# Minibinder design against a zinc-binding dehydrogenase

The target is a zinc-binding dehydrogenase from Actinomycetaceae, possibly a single domain of it.

Target sequence: AEYVCGPADLLLKVPDSLDLRAAAMVDPAAIALHAILRTKLTVGSRVAVTGGGGPIGLFAIQWARIMGASQVVSIDVTKEKIPLAKEAGADEAVSDWGDLEDIGGGFDIIIETSGARVVPDLAVSVLARHGELVLIGIPNADITISDSSWARLMRLEAAIMGSWNSFSAPFPGHEWRTAVEKLNSGDLKWEFMITHELGLDSVAETIKRMYNREIHSSKVIFMPDKTRQ

Starting binder: SPPEFMLEIERDEDESGIRFTFTLTVLSGGRPVDEETMRQSRAANAAILSVALRVFAELGAEVLAVDVREGDDSVTATVLLAKPN

Predicted complex (target, then binder):
């Protein structure tokens, strides 16, 4: 068996049958699952994923479907990522917050993966009564919650909560083992997500962000860019 | 056609410092990797390491150690950095 490195230098044994590229995805898949497990997500939940075109967001969409969400909506300001979110199983994928607000009603669960400073405040505007916003994305500056969002949190009896997978003890936790199993079985799809370019400028920027803890995961994977031919 | 590679970058931290591990793996579909492909892999890993060392210098990070090792289908460079003050 081969091992993949997790947070805090721990190793997770993986089956020999698991594609090495899929094994590299275990970390973002486990991060997304941990966040969802912090919430009350259940069969019938209406779920939104912010940053849904990124790796953690794409797994969050898939996990929400696996756990029985009745609706999964993705928002990612990058229009080019809309097809990825749909392939992951989003019922709707939008790049404009105005389109999300037009859907009407609120979401029971919102999974914020983007790290964008403005998103937590915007997410509150579309929460349902007793809704839960779980934060995965790591912002680089202060977050502001407007007075209208503050009032809305109170009226909805809503919650904002953090998520950090390294607190899933003991390692390897349920999230890691489940991610390995589902990636290996194909229930959790990964091949469509390999879009990172292998380029020295991209590598340099990623190293910088990892050093400064601007990337949630302890591991980043670069693959050949098949779209460049 | 030229060989394709997967690059993994890992960051971890313990009492000895901040460790970056750069693993370049040949995408061979499980076939043995020939010597020419490994030569190209070593060259690509060296370029990645050079970029990494430049970035660490720009960040003011002190490099304590560098290690490079080969496997059957991969080249791994490990850089240990001092923790920031």

All structures here are computed, as is every verdict on whether binding rises, falls or holds; nothing is measured.

## The first helix and first strand

The first design carries Q40L, in the binder's first helix, where Gln40 makes no lasting contact with the target. Predicted binding is stronger, and this design becomes the template, the best so far, on which further changes are made. Leu40 has no lasting contact either, but the binder settles differently: its Glu8 forms a salt bridge with target Lys219, its Ile48 meets Leu200 and its Val51 meets Thr195. The benefit appears to be indirect.

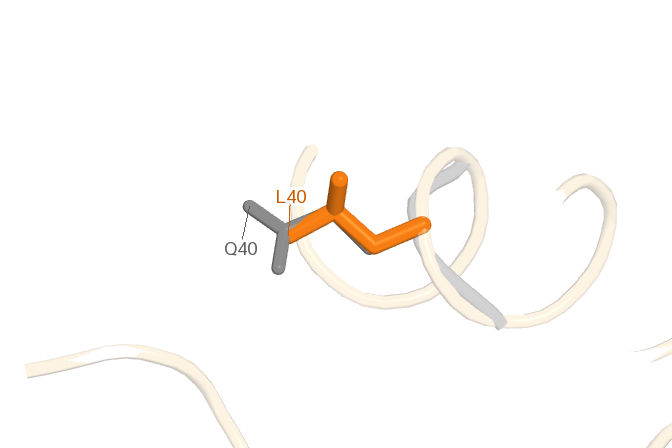
Q40L, with no target residue near enough to draw; in the close-ups, old side chains are gray, new ones orange and target residues blue. In every panel, a dashed line is a polar contact in that particular model; the text goes by what most predictions agree on, which may be fewer bonds.

E4Y replaces a glutamate in the binder's N-terminal loop that rests against target Pro224. The result is a large predicted loss. The model cannot place this binder reliably, so no contacts show why a tyrosine fares badly in this template.

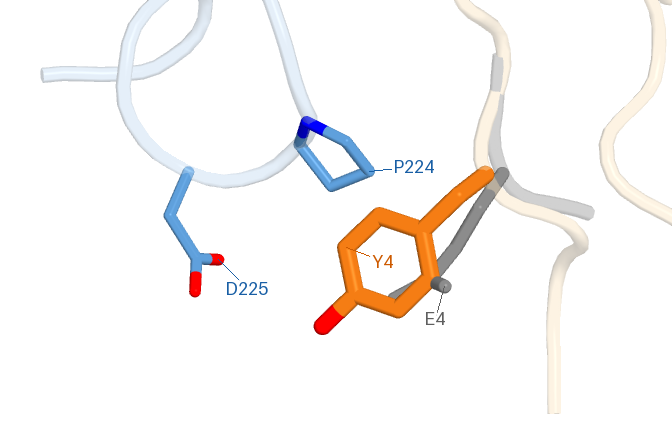
E4Y overlaid beside target Pro224 and Asp225.

I9A shortens a residue in the binder's first strand. Ile9 lies against target Met210 and Phe222, and its backbone hydrogen-bonds to Val220. Predicted binding is essentially unchanged, and the template stays. Ala9 keeps the backbone bond and Met210 but gives up Phe222, while binder Ile18 leaves target Tyr211. The strand pairing may matter more here than the full side chain.

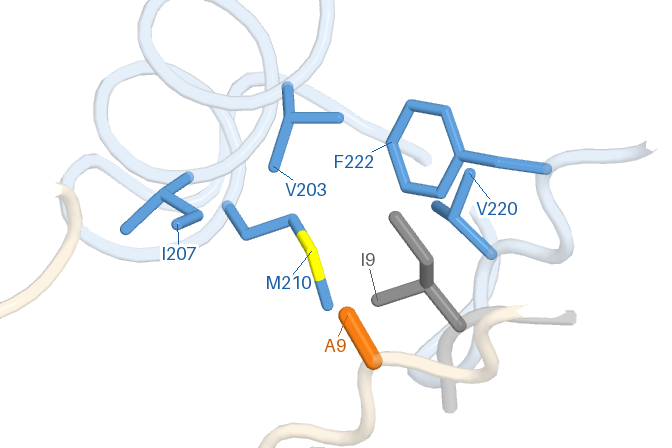
I9A among target Val203, Ile207, Met210, Val220 and Phe222.

## The helix face

V51A trims a valine of the binder's first helix that sits against target Thr195, Leu200 and Ala204. The modelled interface deteriorates, and no dependable pose emerges. Alanine probably leaves this largely nonpolar patch underfilled.

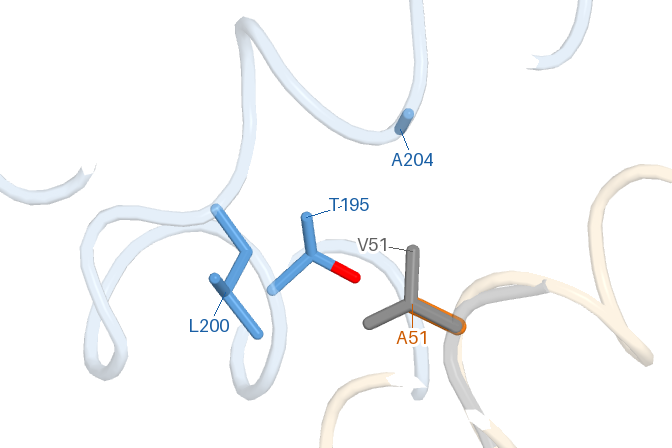
V51A overlaid near target Thr195, Leu200 and Ala204.

A turn further along, R54P removes an arginine that hydrogen-bonds to target Thr195. Predicted binding is weaker, with the binder's position uncertain. Proline cannot make that bond and lacks the backbone NH that a helix needs, so either lost contact or a distorted helix could be responsible.

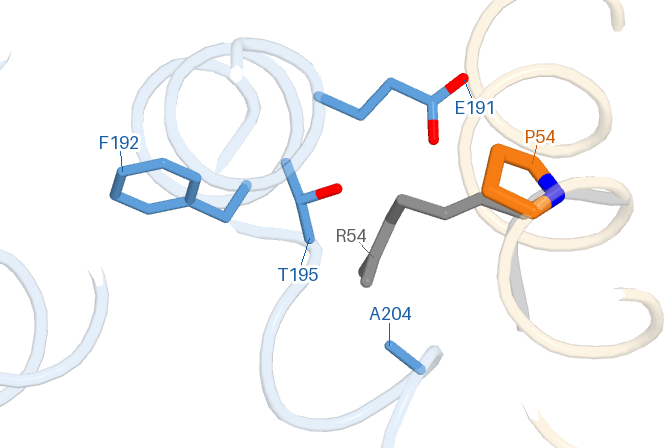
R54P overlaid near target Glu191, Phe192, Thr195 and Ala204.

The next design combines A47M, A52R and L59R in the same helix. Binder Ala47 grazes target Leu198 and Leu200, Ala52 grazes Ile207, and Leu59 lies against Lys208 and Tyr211. Predicted binding is much weaker, and no pose is trustworthy. An arginine might crowd Ile207 or be repelled by Lys208, but no single change can be blamed.

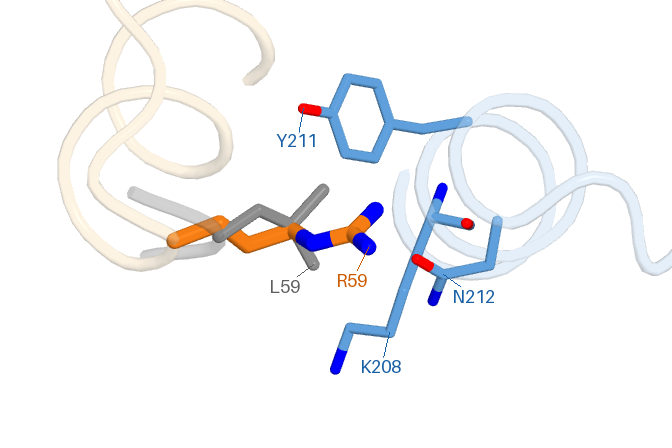
L59R overlaid beside target Lys208, Tyr211 and Asn212.

## The sheet and its leading loop

F22E puts a charge in the binder's second strand, where Phe22 touches target Ile207. Predicted binding holds about level, and the change is not kept. Glu22 makes no persistent contact, binder Ile9 takes up contact with Ile207, and binder Ile18 loses Tyr211. Cover from the neighbouring strand may explain why the ring is dispensable here.

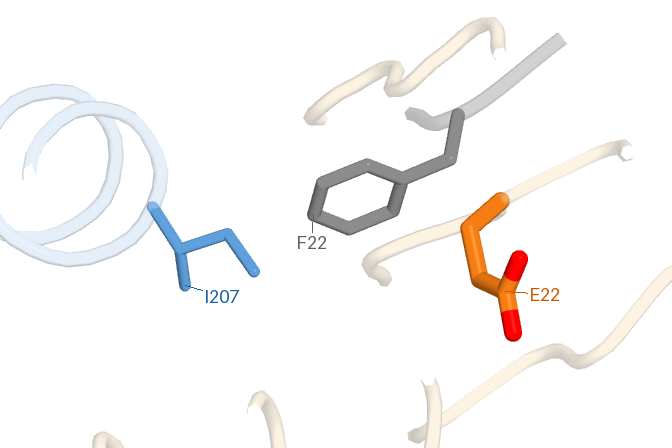
F22E next to target Ile207.

E4F returns to the binder's loop glutamate on target Pro224. It brings a predicted loss, without a reliable pose. Both aromatic residues have now fared worse than glutamate in this template, so the tyrosine hydroxyl alone is unlikely to be the cause.

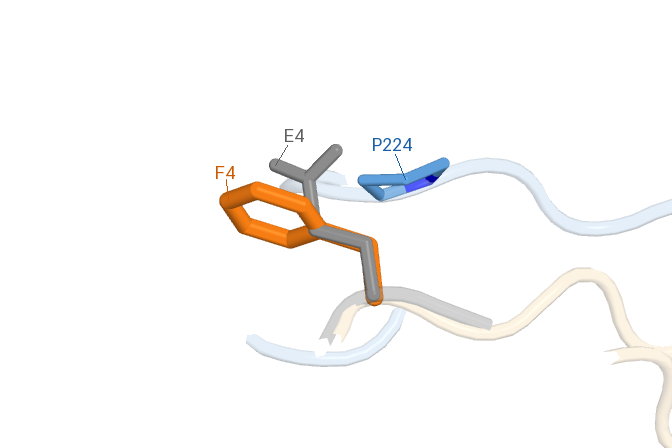
E4F overlaid beside target Pro224.

L7R alters the binder's first strand, where Leu7 nestles against target Val203 and Phe222 and pairs with the backbone of Phe222. The modelled interface deteriorates, and the docking becomes uncertain. Burying a charged guanidinium group among these hydrophobic residues is probably costly.

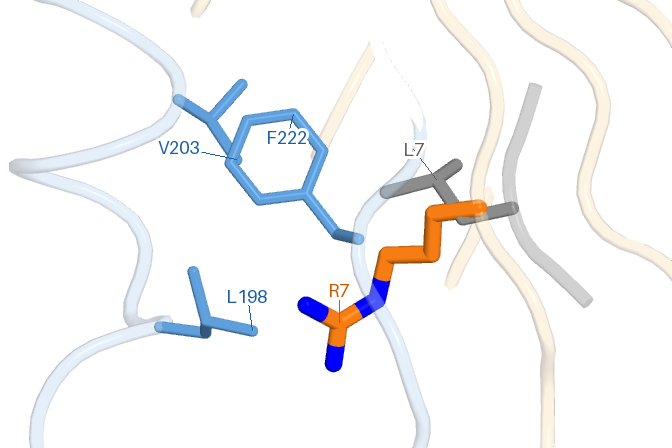
L7R near target Leu198, Val203 and Phe222.

I9F enlarges the binder isoleucine that touches target Met210 and Phe222 and pairs with Val220. Predicted binding is far weaker, and the model finds no convincing placement. Since alanine is tolerated, the likely problem is size: a rigid ring may not fit while the strands stay paired.

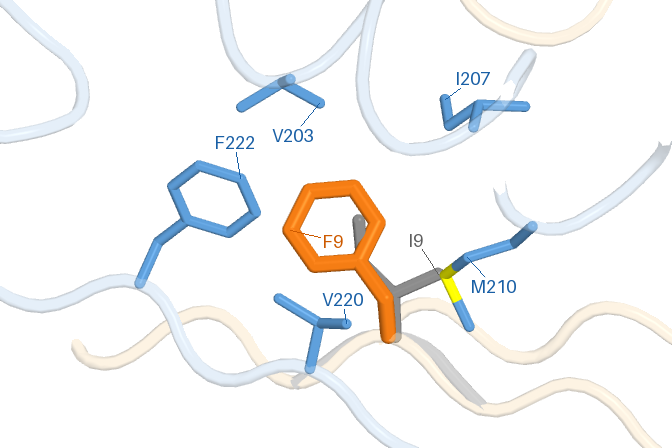
I9F overlaid among target Val203, Ile207, Met210, Val220 and Phe222.

## The interface margins

A47E lengthens the binder helix residue that only brushes target Leu198 and Leu200. This gives a predicted gain, and the design, now carrying Q40L and A47E, becomes the template. Glu47 hydrogen-bonds to target His196 and lies against Leu200, although binder Ile48 loses Leu200 and Val51 loses both Leu200 and Thr195. Glutamate seems to suit this spot because its methylenes can cover the leucine while its carboxylate reaches the histidine.

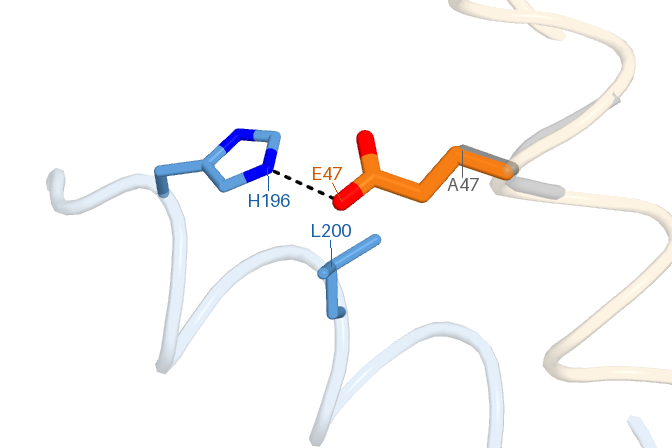
A47E with target His196 and Leu200.

R11E reverses a charge in the binder's first strand. Arg11 hydrogen-bonds to the backbone of target Met210 and Tyr211, pairs through its own backbone with Ser218, and touches Met210 and the like-charged Arg213. Predicted binding is much weaker, with no reliable pose. Although glutamate would complement Arg213, it cannot donate hydrogen bonds to backbone carbonyls, which probably matter more in this arrangement.

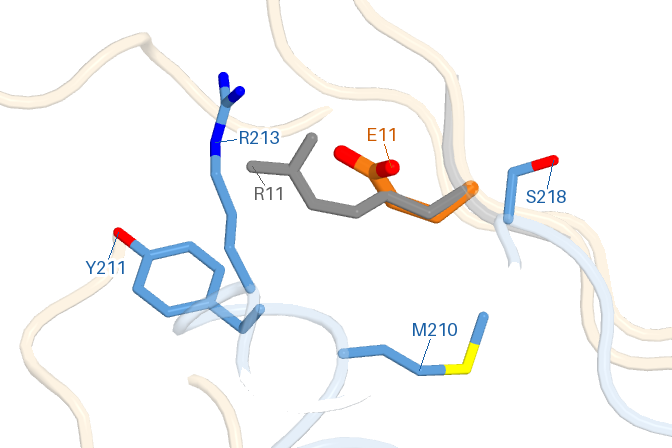
R11E overlaid near target Met210, Tyr211, Arg213 and Ser218.

F20W, E47T and L59W come together. In the binder's second strand, Phe20 contacts target Ile207, Met210 and Tyr211; in its helix, Glu47 engages His196 and Leu200, and Leu59 touches Lys208 and Tyr211. A large predicted loss follows, and the binder cannot be placed with confidence. The tryptophans may crowd Tyr211 and threonine may fall short of His196, but these effects cannot be separated.

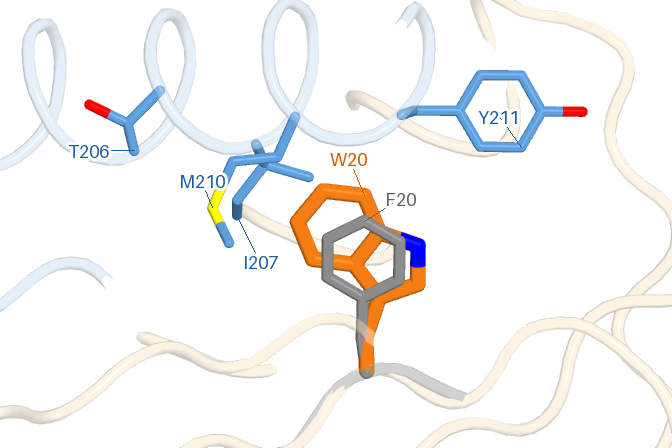
F20W overlaid among target Thr206, Ile207, Met210 and Tyr211.

Another design combines L40Q, A44E and E47A in the binder's first helix. Leu40 and Ala44 have no lasting target contacts, while Glu47 holds His196 and Leu200. The modelled interface deteriorates sharply. None of the new residues engages the target, and binder Glu8 loses its salt bridge to Lys219, though Val51 regains Leu200. Undoing both accepted changes plausibly contributes, and a glutamate at 44 does not stand in for the one at 47.

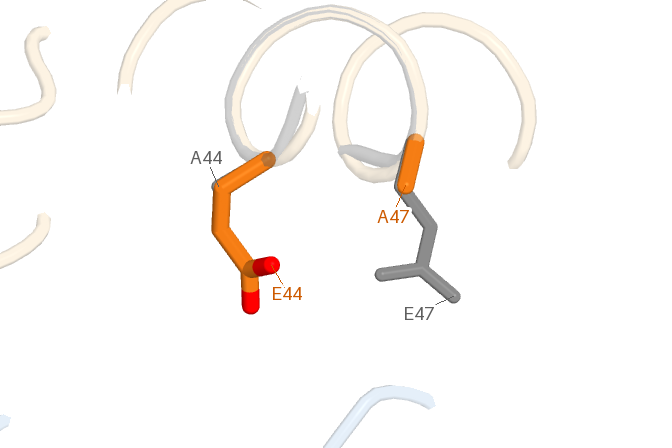
E47A and A44E, with no target residue near enough to draw.

M6Q, E10F and V55A span the binder's first strand and helix. Met6 lies on target Ile221 and Met223, Glu10 skims Met210, Ser218 and Lys219, and Val55 contacts Ala204, Ile207 and Lys208. Predicted binding is far weaker. In a shifted pose, Gln6 keeps the methionine's partners, Phe10 rests on Ser218 and Lys219, and Ala55 loses Ala204, while binder Glu58 gains a salt bridge with Lys208. Poorer hydrophobic burial at 6 and 55 may outweigh the new contacts, though neither change is tested alone.

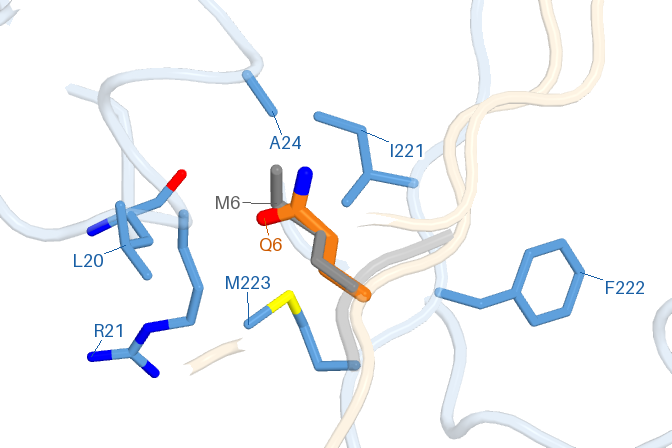
M6Q near target Leu20, Arg21, Ala24, Ile221, Phe222 and Met223.

## The strand pairing and nearby packing

The next design joins E4Y, R11E and A77S. Binder Glu4 rests on target Pro224, Arg11 bonds to the backbone of Met210, Tyr211 and Ser218, and Ala77, in the fourth strand, has no lasting target contact. The predicted gain is large, and this design becomes the template.

Binder Tyr4 hydrogen-bonds to target Arg21 and packs against Arg21, Ile194, Ile221 and Met223. Glu11 only grazes Met210 and His216, and Ser77 stays clear of the target. The binder's first strand has slid by two residues: Phe5 replaces Leu7 as the backbone partner of target Phe222 and also touches Pro224, while Met6 moves from Ile221 and Met223 to Ala24.

E4Y and R11E each brought a large predicted loss alone, although E4Y was tried before Glu47 was present. Perhaps removing Arg11 releases the old strand register while Tyr4 anchors the new one. A contribution from Ser77 cannot be excluded.

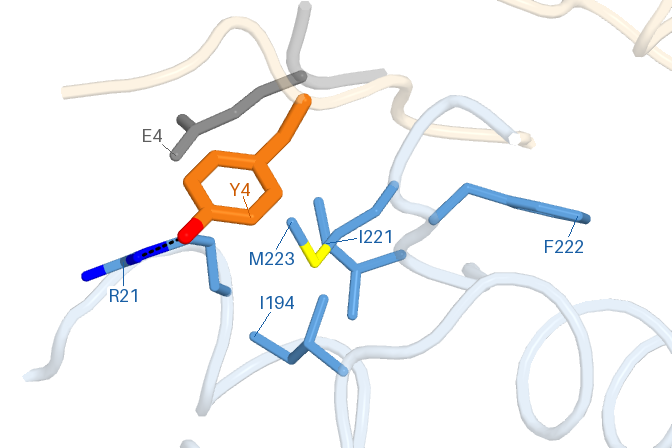
E4Y with target Arg21, Ile194, Ile221, Phe222 and Met223.

Y4E, E11R and E47A restore three starting residues. They replace binder Tyr4 in the site beside target Arg21, Glu11 at the fringe of Met210 and His216, and Glu47 on His196 and Leu200. Predicted binding is much weaker. The old register returns, with binder Glu4 on Pro224, Leu7 paired with Phe222 and Arg11 with Ser218, while Ala47 loses the His196 bond. Ser77 is still present, so it does not appear sufficient to hold the shifted strand.

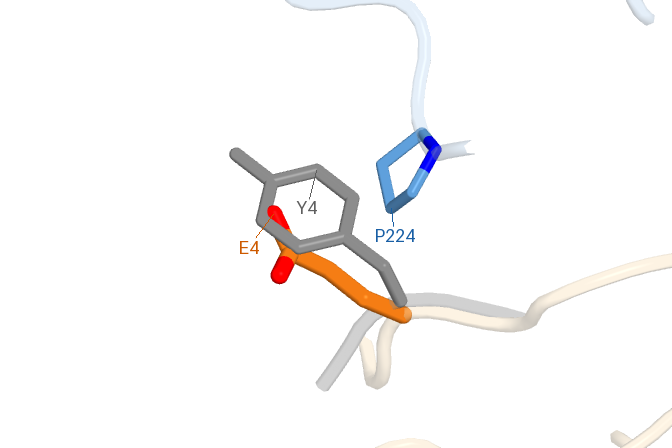
Y4E beside target Pro224.

F22I exchanges the binder's second-strand phenylalanine, which touches target Ile207, for a branched aliphatic residue. The modelled interface deteriorates greatly, leaving no dependable pose. Glutamate was tolerated here in an earlier template, so losing the ring is not a general explanation. The shifted strand may rely more on Phe22, or isoleucine may disturb the binder's core; the contacts do not settle it.

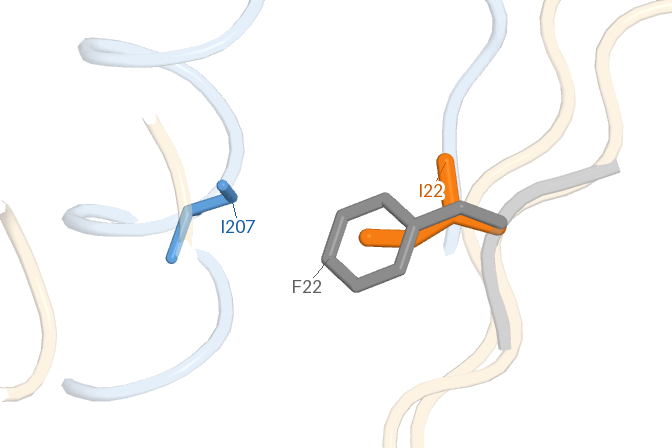
F22I overlaid next to target Ile207.

## What this target favors

The best design overall carries E4Y, R11E, Q40L, A47E and A77S. Its predicted binding is far stronger than that of the starting binder, and its interface is modelled with confidence.

Final binder: SPPYFMLEIEEDEDESGIRFTFTLTVLSGGRPVDEETMRLSRAANAEILSVALRVFAELGAEVLAVDVREGDDSVTSTVLLAKPN

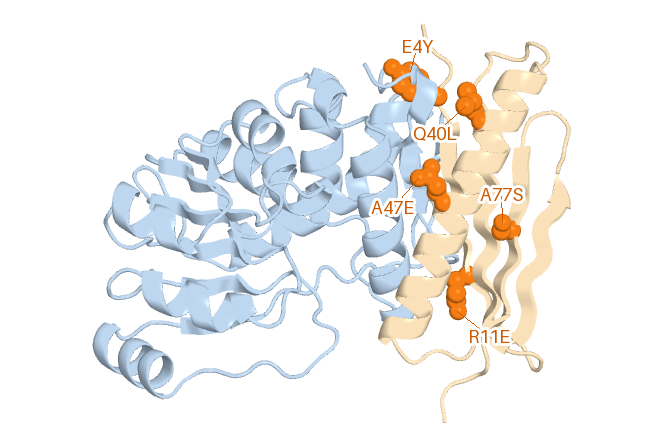
The final complex, with the target pale blue, the binder pale orange and side chains that differ from the start as orange spheres.

The predictions favor a binder strand that extends the target's sheet, with binder Phe5, Leu7 and Ile9 paired to target Phe222, Val220 and Ser218. In this register they favor tyrosine at binder position 4, combining nonpolar packing with a hydrogen bond to target Arg21, accompanied by Glu11. Acidic binder residues supply polar contacts around the edge: Glu8 with target Lys219, Glu13 with Arg213, and Glu47 with His196.

The centre calls for hydrophobic side chains. Binder Leu7 and Ile48 cover target Val203, Val51 and Val55 cover Ala204, and Phe22, Val55 and Phe56 meet Ile207. Binder Phe20, Leu59, Ala61 and Leu81 surround target Tyr211, while Leu40 now reaches Pro224 and Lys226. Several of these contacts are never tested singly.

In the original register, the predictions disfavor arginine at binder position 7, phenylalanine at 9, alanine at 51 and proline at 54; in the shifted one, they disfavor isoleucine at 22. They also argue against introducing Tyr4 or Glu11 alone, since each is favorable only in the combination that moves the strand.